Reading the interface of a minibinder for a proteophosphoglycan

The target is a proteophosphoglycan from Alphaproteobacteria, possibly a single domain of it. Its site spans helices, strands and loops, with nonpolar patches set among charged side chains.

Target sequence: MTSSSATTISLEETLKSILPEGKLDGKLPPVHLWNPEHSADIGMEIRADGAWWHDGSRINRERLVKLFSRILRKDEDGKTWLVTPYEKVIVTVEDAPFLGVRVDRVGEPGRDQTLAFLTNLDDITLAGPDAPIRVETDPETGEPSPYVLVRGRLEAKLTRAAFYDLVEMAEPSPDNPDILGVWSQGTFFPIGSAA

The starting minibinder has 92 residues in four helices and their loops: KKKKKLSGDESKKEKKLKKMKKKLFKKLTGDNKEEVKKEYKKYRERRRKKKKNKDKNSKDQIKEDLKLLREFGPKLGFSHRMIEFLEELIKQ

Folding the sequences together gives this model.
Amino acid sequence: MTSSSATTISLEETLKSILPEGKLDGKLPPVHLWNPEHSADIGMEIRADGAWWHDGSRINRERLVKLFSRILRKDEDGKTWLVTPYEKVIVTVEDAPFLGVRVDRVGEPGRDQTLAFLTNLDDITLAGPDAPIRVETDPETGEPSPYVLVRGRLEAKLTRAAFYDLVEMAEPSPDNPDILGVWSQGTFFPIGSAA
Amino acid sequence: KKKKKLSGDESKKEKKLKKMKKKLFKKLTGDNKEEVKKEYKKYRERRRKKKKNKDKNSKDQIKEDLKLLREFGPKLGFSHRMIEFLEELIKQ
Repeated sequence: MTSSSATTISLEETLKSILPEGKLDGKLPPVHLWNPEHSADIGMEIRADGAWWHDGSRINRERLVKLFSRILRKDEDGKTWLVTPYEKVIVTVEDAPFLGVRVDRVGEPGRDQTLAFLTNLDDITLAGPDAPIRVETDPETGEPSPYVLVRGRLEAKLTRAAFYDLVEMAEPSPDNPDILGVWSQGTFFPIGSAA
Repeated sequence: KKKKKLSGDESKKEKKLKKMKKKLFKKLTGDNKEEVKKEYKKYRERRRKKKKNKDKNSKDQIKEDLKLLREFGPKLGFSHRMIEFLEELIKQ
């Protein structure tokens, strides 16, 4: 009964509630188009907790990290780079280049809902066929490692808290009731097994 | 008015779903149950609060970002050319 009277939440309202003011705005550069010949290693690393490090020292300047992330590219061979038209710099990534720190449901609960994810660097990605949720399960411990695609091949690792909220939205798979997953944009994404 | 009762089949499905979710939560928690509880409590508190930043003038923010990049870019080992590209990205 209460589900039939639920208020519809627009994408715009959801985005306004979660986006911080004063972000680095602007069109992302077309990093996928560039094939620079020169490459370098300056000791840049992104650790599993989302922190950026240079030669063993943490980069504590959030605005710099946000700027650098706008030219990140993950290639098909799995290497991650900071890319310009003239050169690229290798980045060692321990787990994922982004953290997924928040998830929100957009629209009415159900198969046509959209799940919106916020990263630690204020990117928004809408889960669906073009930005899938992917959960790896440790074969020895059963611990889930949940990811969502941000752009290109760059993923965000969900924090435990964001994943907890995702599990609360979970439903059994229509094809296998022992598999839990979530719907977004008409696509079912498995997130774990209860067997 | 009477409260709507779930049917026996619906109650069973709801209980099974709760058990499935609890099992998955346990895999997420591991041996760190108290730490995860504290982490989640902080997270829920942050979700209730809207992030408030005092917006700076766009020109002021661009100046600050350029100053930061020019100071730290060379120290991080970025080439001069890469720093120039990043400067243009800030200005767009």

Every structure here is predicted, and every verdict on binding is drawn from those predictions without any measurement. Each step edits the running best, initially the starting design.

Step 1 changes K to N at position 16, L to Q at 76 and F to Y at 78. Predicted binding is greatly reduced. L76 in helix 3 lies against target H54, I59 and F68, whereas glutamine keeps only H54, adding a hydrogen bond to it. Y78 retains its neighbours and position 16 has little contact to lose, so lost nonpolar contact at 76 is a plausible cause.

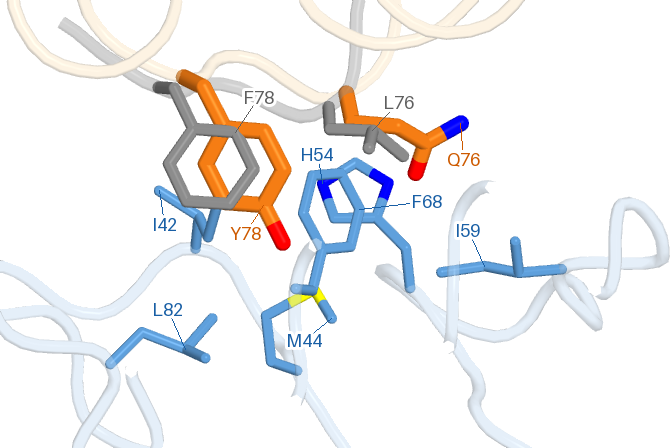
F to Y at 78 and L to Q at 76 near target I42, H54, I59 and F68, with old side chains gray, new ones orange and target residues blue. Only one of the repeated predictions is pictured each time, with dashes for its possible hydrogen bonds; a bond that most other predictions lack is treated as absent in the text.

Step 2 changes L to D at position 28, G to Y at 77 and R to I at 81. The design underperforms in silico. Loop residue L28 rests on target P144, R160 and F163, but aspartate finds no steady partner, and the binder shifts. Y77 settles against target I42 and H54, and I81 keeps target Y86, apparently without compensating.

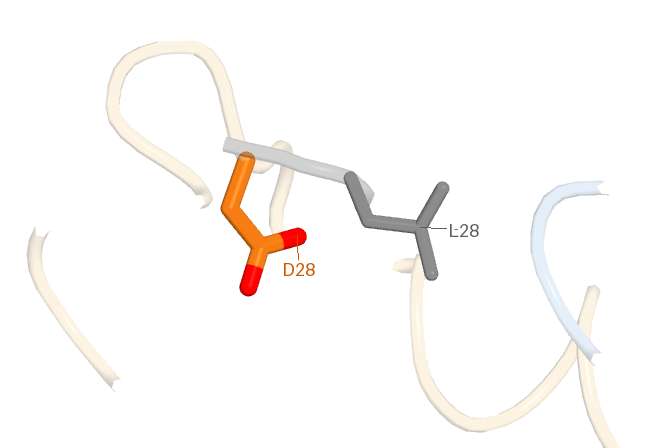
L to D at 28, with the old binder laid onto the new pose.

Step 3 changes K to M at position 21, Y to L at 43 and I to Q at 90. Predicted binding is sharply reduced. K21 lies along target V167, E168 and A170 and hydrogen-bonds to the E168 backbone, a bond methionine's side chain cannot donate. L43 likewise loses tyrosine's bond to target D165. Q90 stays on target L67, but the overall pose moves.

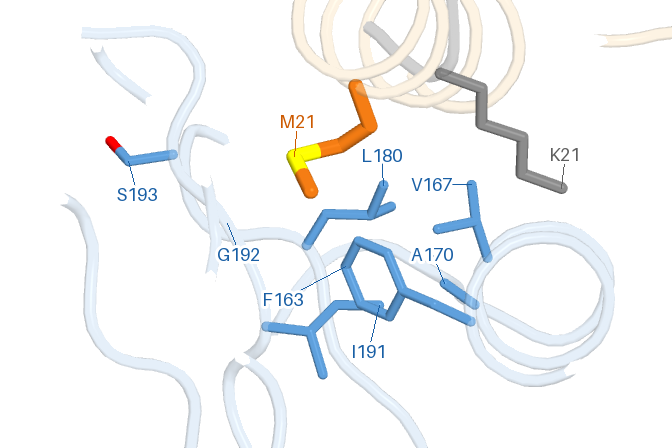
K to M at 21, near target V167, A170 and L180.

Step 4, L to W at position 24 and F to K at 25, leaves predicted binding essentially unchanged. Tryptophan keeps target V167, I191 and G192, adding F163 and a bond to the S193 backbone. K25 gives up target V167 but forms a salt bridge with E168. Gains and losses may cancel, and neither edit is kept.

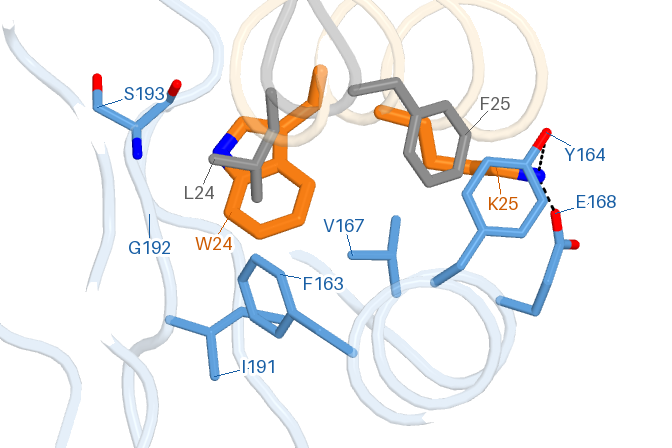
L to W at 24 and F to K at 25, with target F163, V167, E168 and S193.

Step 5 changes E to L at position 35 and E to D at 39, both in helix 2. Predicted binding is improved. E35 has no steady partner, whereas leucine leans on target R160. The shorter acid at 39 trades a salt bridge with target R160 for hydrogen bonds to the R160 and A161 backbone, and touches T159 and A161. Backbone amides near a helix's start often welcome a carboxylate, which may apply here. Both edits enter the running best, their separate contributions unknown.

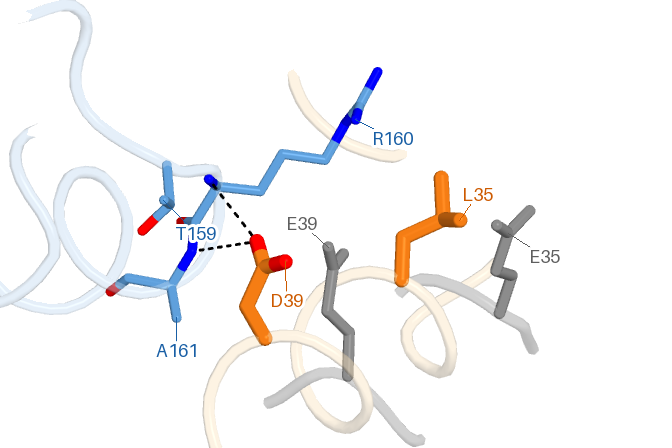
E to D at 39 and E to L at 35, beside target T159, R160 and A161.

Step 6 changes L to F at position 24, K to H at 54 and F to R at 85. This variant underperforms in silico. F24 adds target P144, H54 stays by target E21, and R85 still meets target W34, T84 and P85. The contacts explain little, although a charge may suit that largely nonpolar patch less than a ring does.

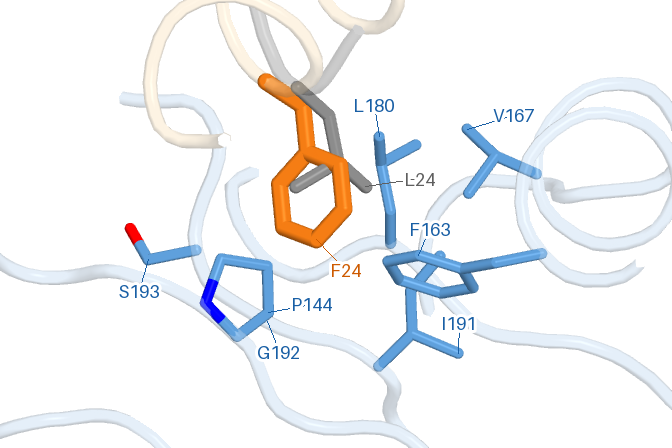
L to F at 24, among target P144, F163, V167 and I191.

With K to H at position 27 and L to W at 68, step 7 reduces predicted binding. Histidine stays against target G142 but lacks lysine's hydrogen bond to the S193 backbone. W68 keeps target R61 and L64, while the binder's L69 loses target L64 and L67, perhaps displaced by its bulkier neighbour.

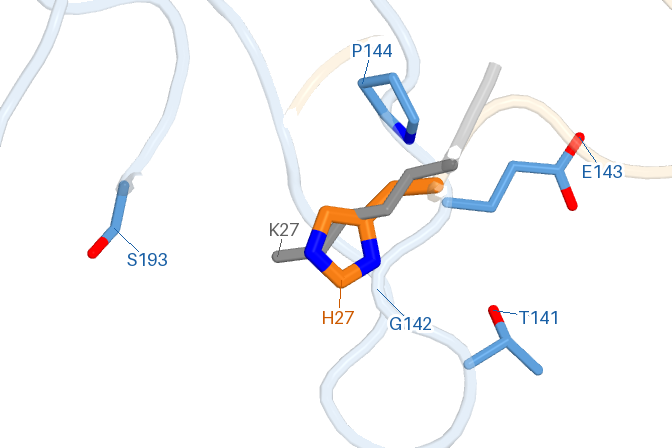
K to H at 27, near target G142 and S193.

Step 8 changes K to R at position 23 and L to Y at 35. Predicted binding is reduced. R23 hydrogen-bonds to the backbone of target A194, where lysine simply rests, and Y35 keeps target R160. The cost may be indirect, since the binder's K27, D39 and Y43 lose their links to target S193, T159 and V101, respectively.

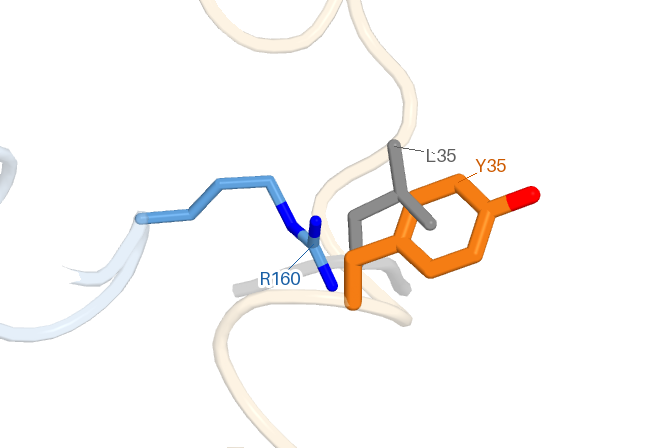
L to Y at 35, beside target R160.

Step 9, L to F at position 35 and K to F at 75, underperforms the running best in silico. Position 35 still contacts target R160, and position 75 only grazes target H54 with either side chain. These contacts do not explain the decline.

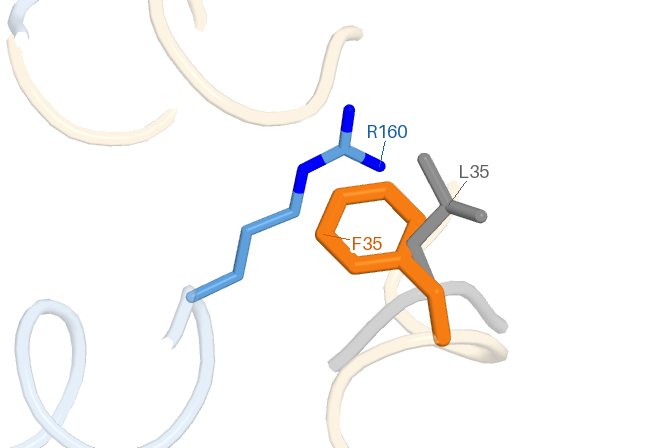
L to F at 35, beside target R160.

Step 10 changes L to W at position 24 and K to T at 27. The result is reduced predicted binding. Tryptophan exchanges target F163 for L180, while threonine loses both target G142 and S193. Since W24 is tolerated in step 4, suspicion falls on position 27, though the surrounding sequence differs.

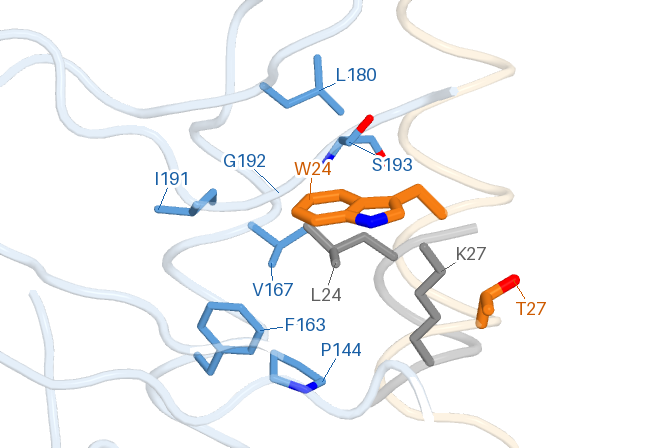
L to W at 24 and K to T at 27, with target F163, V167, L180 and S193.

Step 11 changes M to I at position 20, L to E at 28 and F to I at 78. In silico, it underperforms. I20 loses target D178, and E28 loses target R160. F78 spans target I42, M44, F68 and L82, but the smaller isoleucine reaches only F68. All three edits thin the interface, so any could contribute.

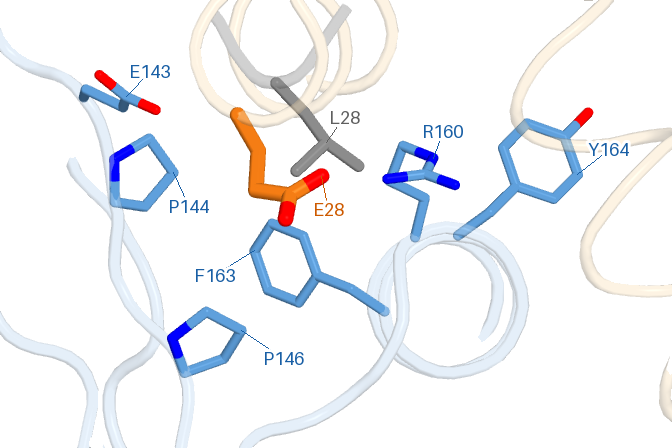
L to E at 28, near target P144, R160 and F163.

Step 12 changes L to Y at position 17 and L to I at 68. Predicted binding is about the same. Position 17 still meets target P172, and position 68 still meets target R61 and L64, suggesting some latitude in shape. The edits are not carried forward.

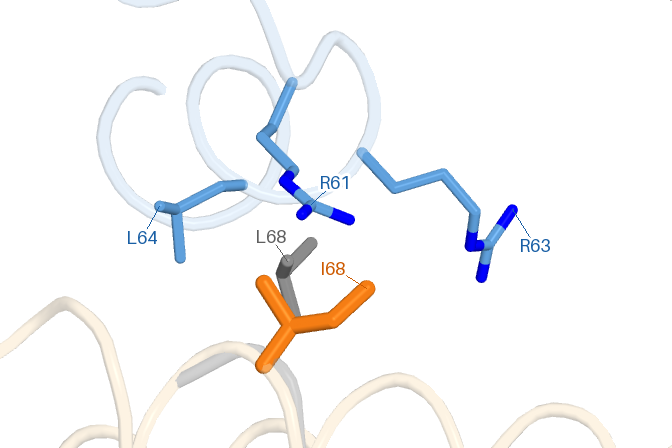
L to I at 68, with target R61, R63 and L64.

Step 13 changes T to N at position 29, Y to R at 40 and K to R at 49. The design outperforms the running best in silico and replaces it. T29 merely brushes target R160, whereas N29 makes backbone hydrogen bonds with target E143 and R160. R40 trades tyrosine's contact with target A161 and hydrogen bond to D165 for a salt bridge with D165. Position 49, previously unengaged, pairs with target E62. Better charge pairing probably helps, though no edit is tested alone.

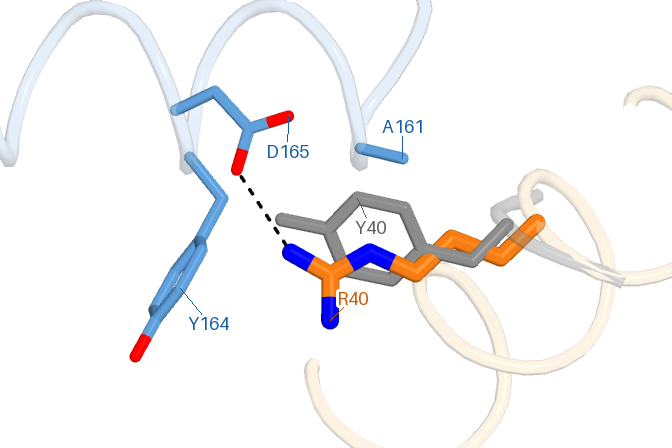
Y to R at 40, near target A161, Y164 and D165.

Step 14 changes K to E at position 21, L to F at 24 and Q to K at 92. Predicted binding is strongly reduced. E21 keeps only target V167, and its carboxylate cannot donate lysine's bond to the E168 backbone. F24 swaps target L180 for P144 and F163, while K92 loses glutamine's bond to the backbone of target K27.

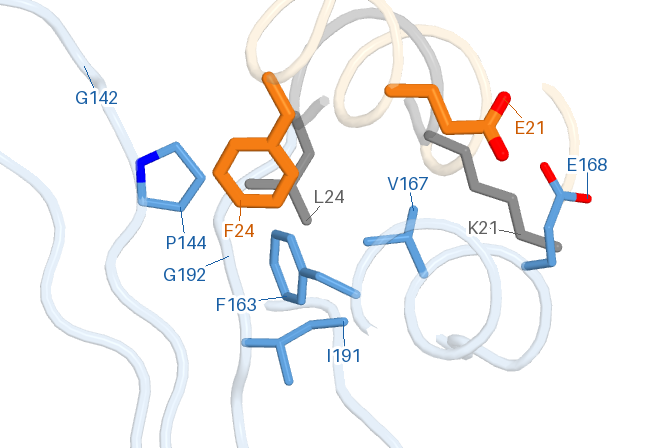
L to F at 24 and K to E at 21, with target P144, F163, V167 and E168.

Step 15 changes M to F at position 20, K to Y at 21 and L to Q at 24. It underperforms by a wide margin in silico. F20 lets go of target D178, L180 and A194, and polar Q24 abandons leucine's nonpolar patch. Y21 reaches into that patch, at target V167 and G192, but loses the E168 bond. Helix 1 appears to sit differently as a result.

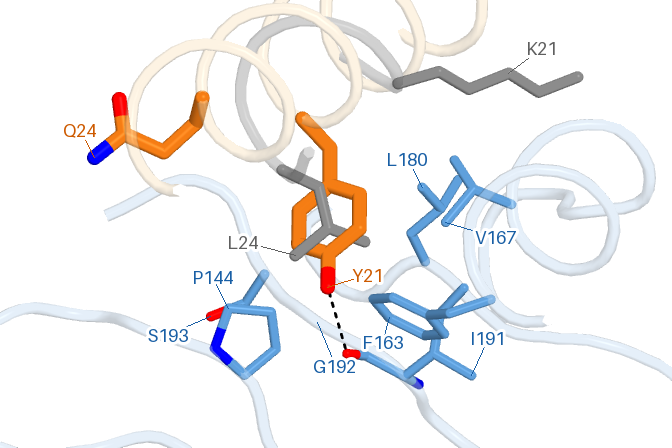
K to Y at 21 and L to Q at 24, near target F163, V167, I191 and G192.

In step 16, R to F at position 47, K to V at 51 and L to S at 76 greatly reduce predicted binding. F47 lies against target R102 and L118, without arginine's bonds to the S17 and I18 backbone. V51 loses a faint contact with target P20. S76 leaves target H54, I59 and F68 for I42, and the pose shifts. As in step 1, a polar residue seems a poor substitute for this leucine.

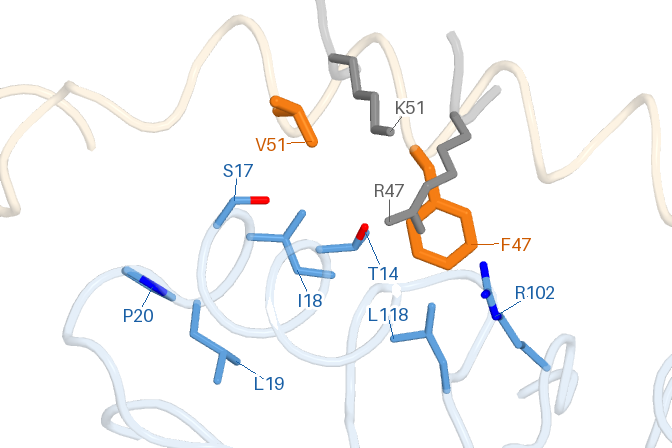
R to F at 47 and K to V at 51, with target S17, I18, P20, R102 and L118.

Step 17 changes K to E at position 27 and L to E at 89. Predicted binding is reduced. E27 only skims the loop around target G142 and loses the S193 bond. E89 keeps target P29 and exchanges L67 for a salt bridge with R70, so a new ion pair does not guarantee a net gain.

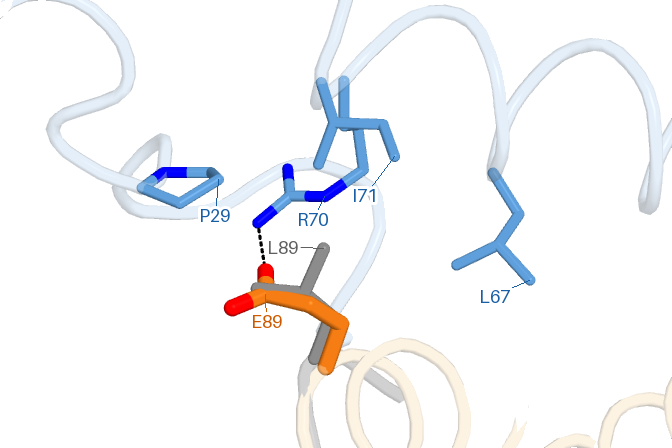
L to E at 89, among target P29, L67, R70 and I71.

The overall best is the design from step 13, which far outperforms the start in silico. It carries T to N at position 29, E to L at 35, E to D at 39, Y to R at 40 and K to R at 49.

Final sequence: KKKKKLSGDESKKEKKLKKMKKKLFKKLNGDNKELVKKDRKKYRERRRRKKKNKDKNSKDQIKEDLKLLREFGPKLGFSHRMIEFLEELIKQ

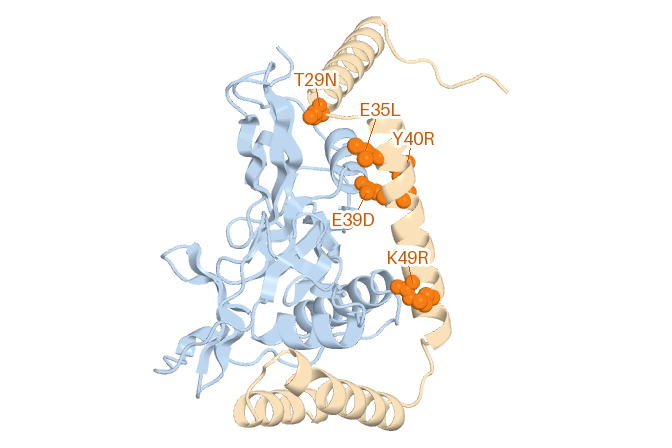
The final complex, with the target pale blue, the binder pale orange and side chains that differ from the start as orange spheres.

Because the edits come in groups, preferences at single positions remain inferences. The predictions favor nonpolar binder residues on the target's nonpolar patches: L24 on target V167 and I191, L28 on target P144 and F163, and L76 and F78 around target F68. They also favor lysines at binder positions 21 and 27, which reach the backbone of target E168 and S193.

Along helix 2, the favored combination is leucine at 35 against target R160, aspartate at 39 on the target R160 and A161 backbone, and arginines at 40 and 49 facing target D165 and E62. The predictions disfavor designs with polar residues at 76, acids at 28, aromatic rings at 35, or any tested replacement of the lysines at 21 and 27.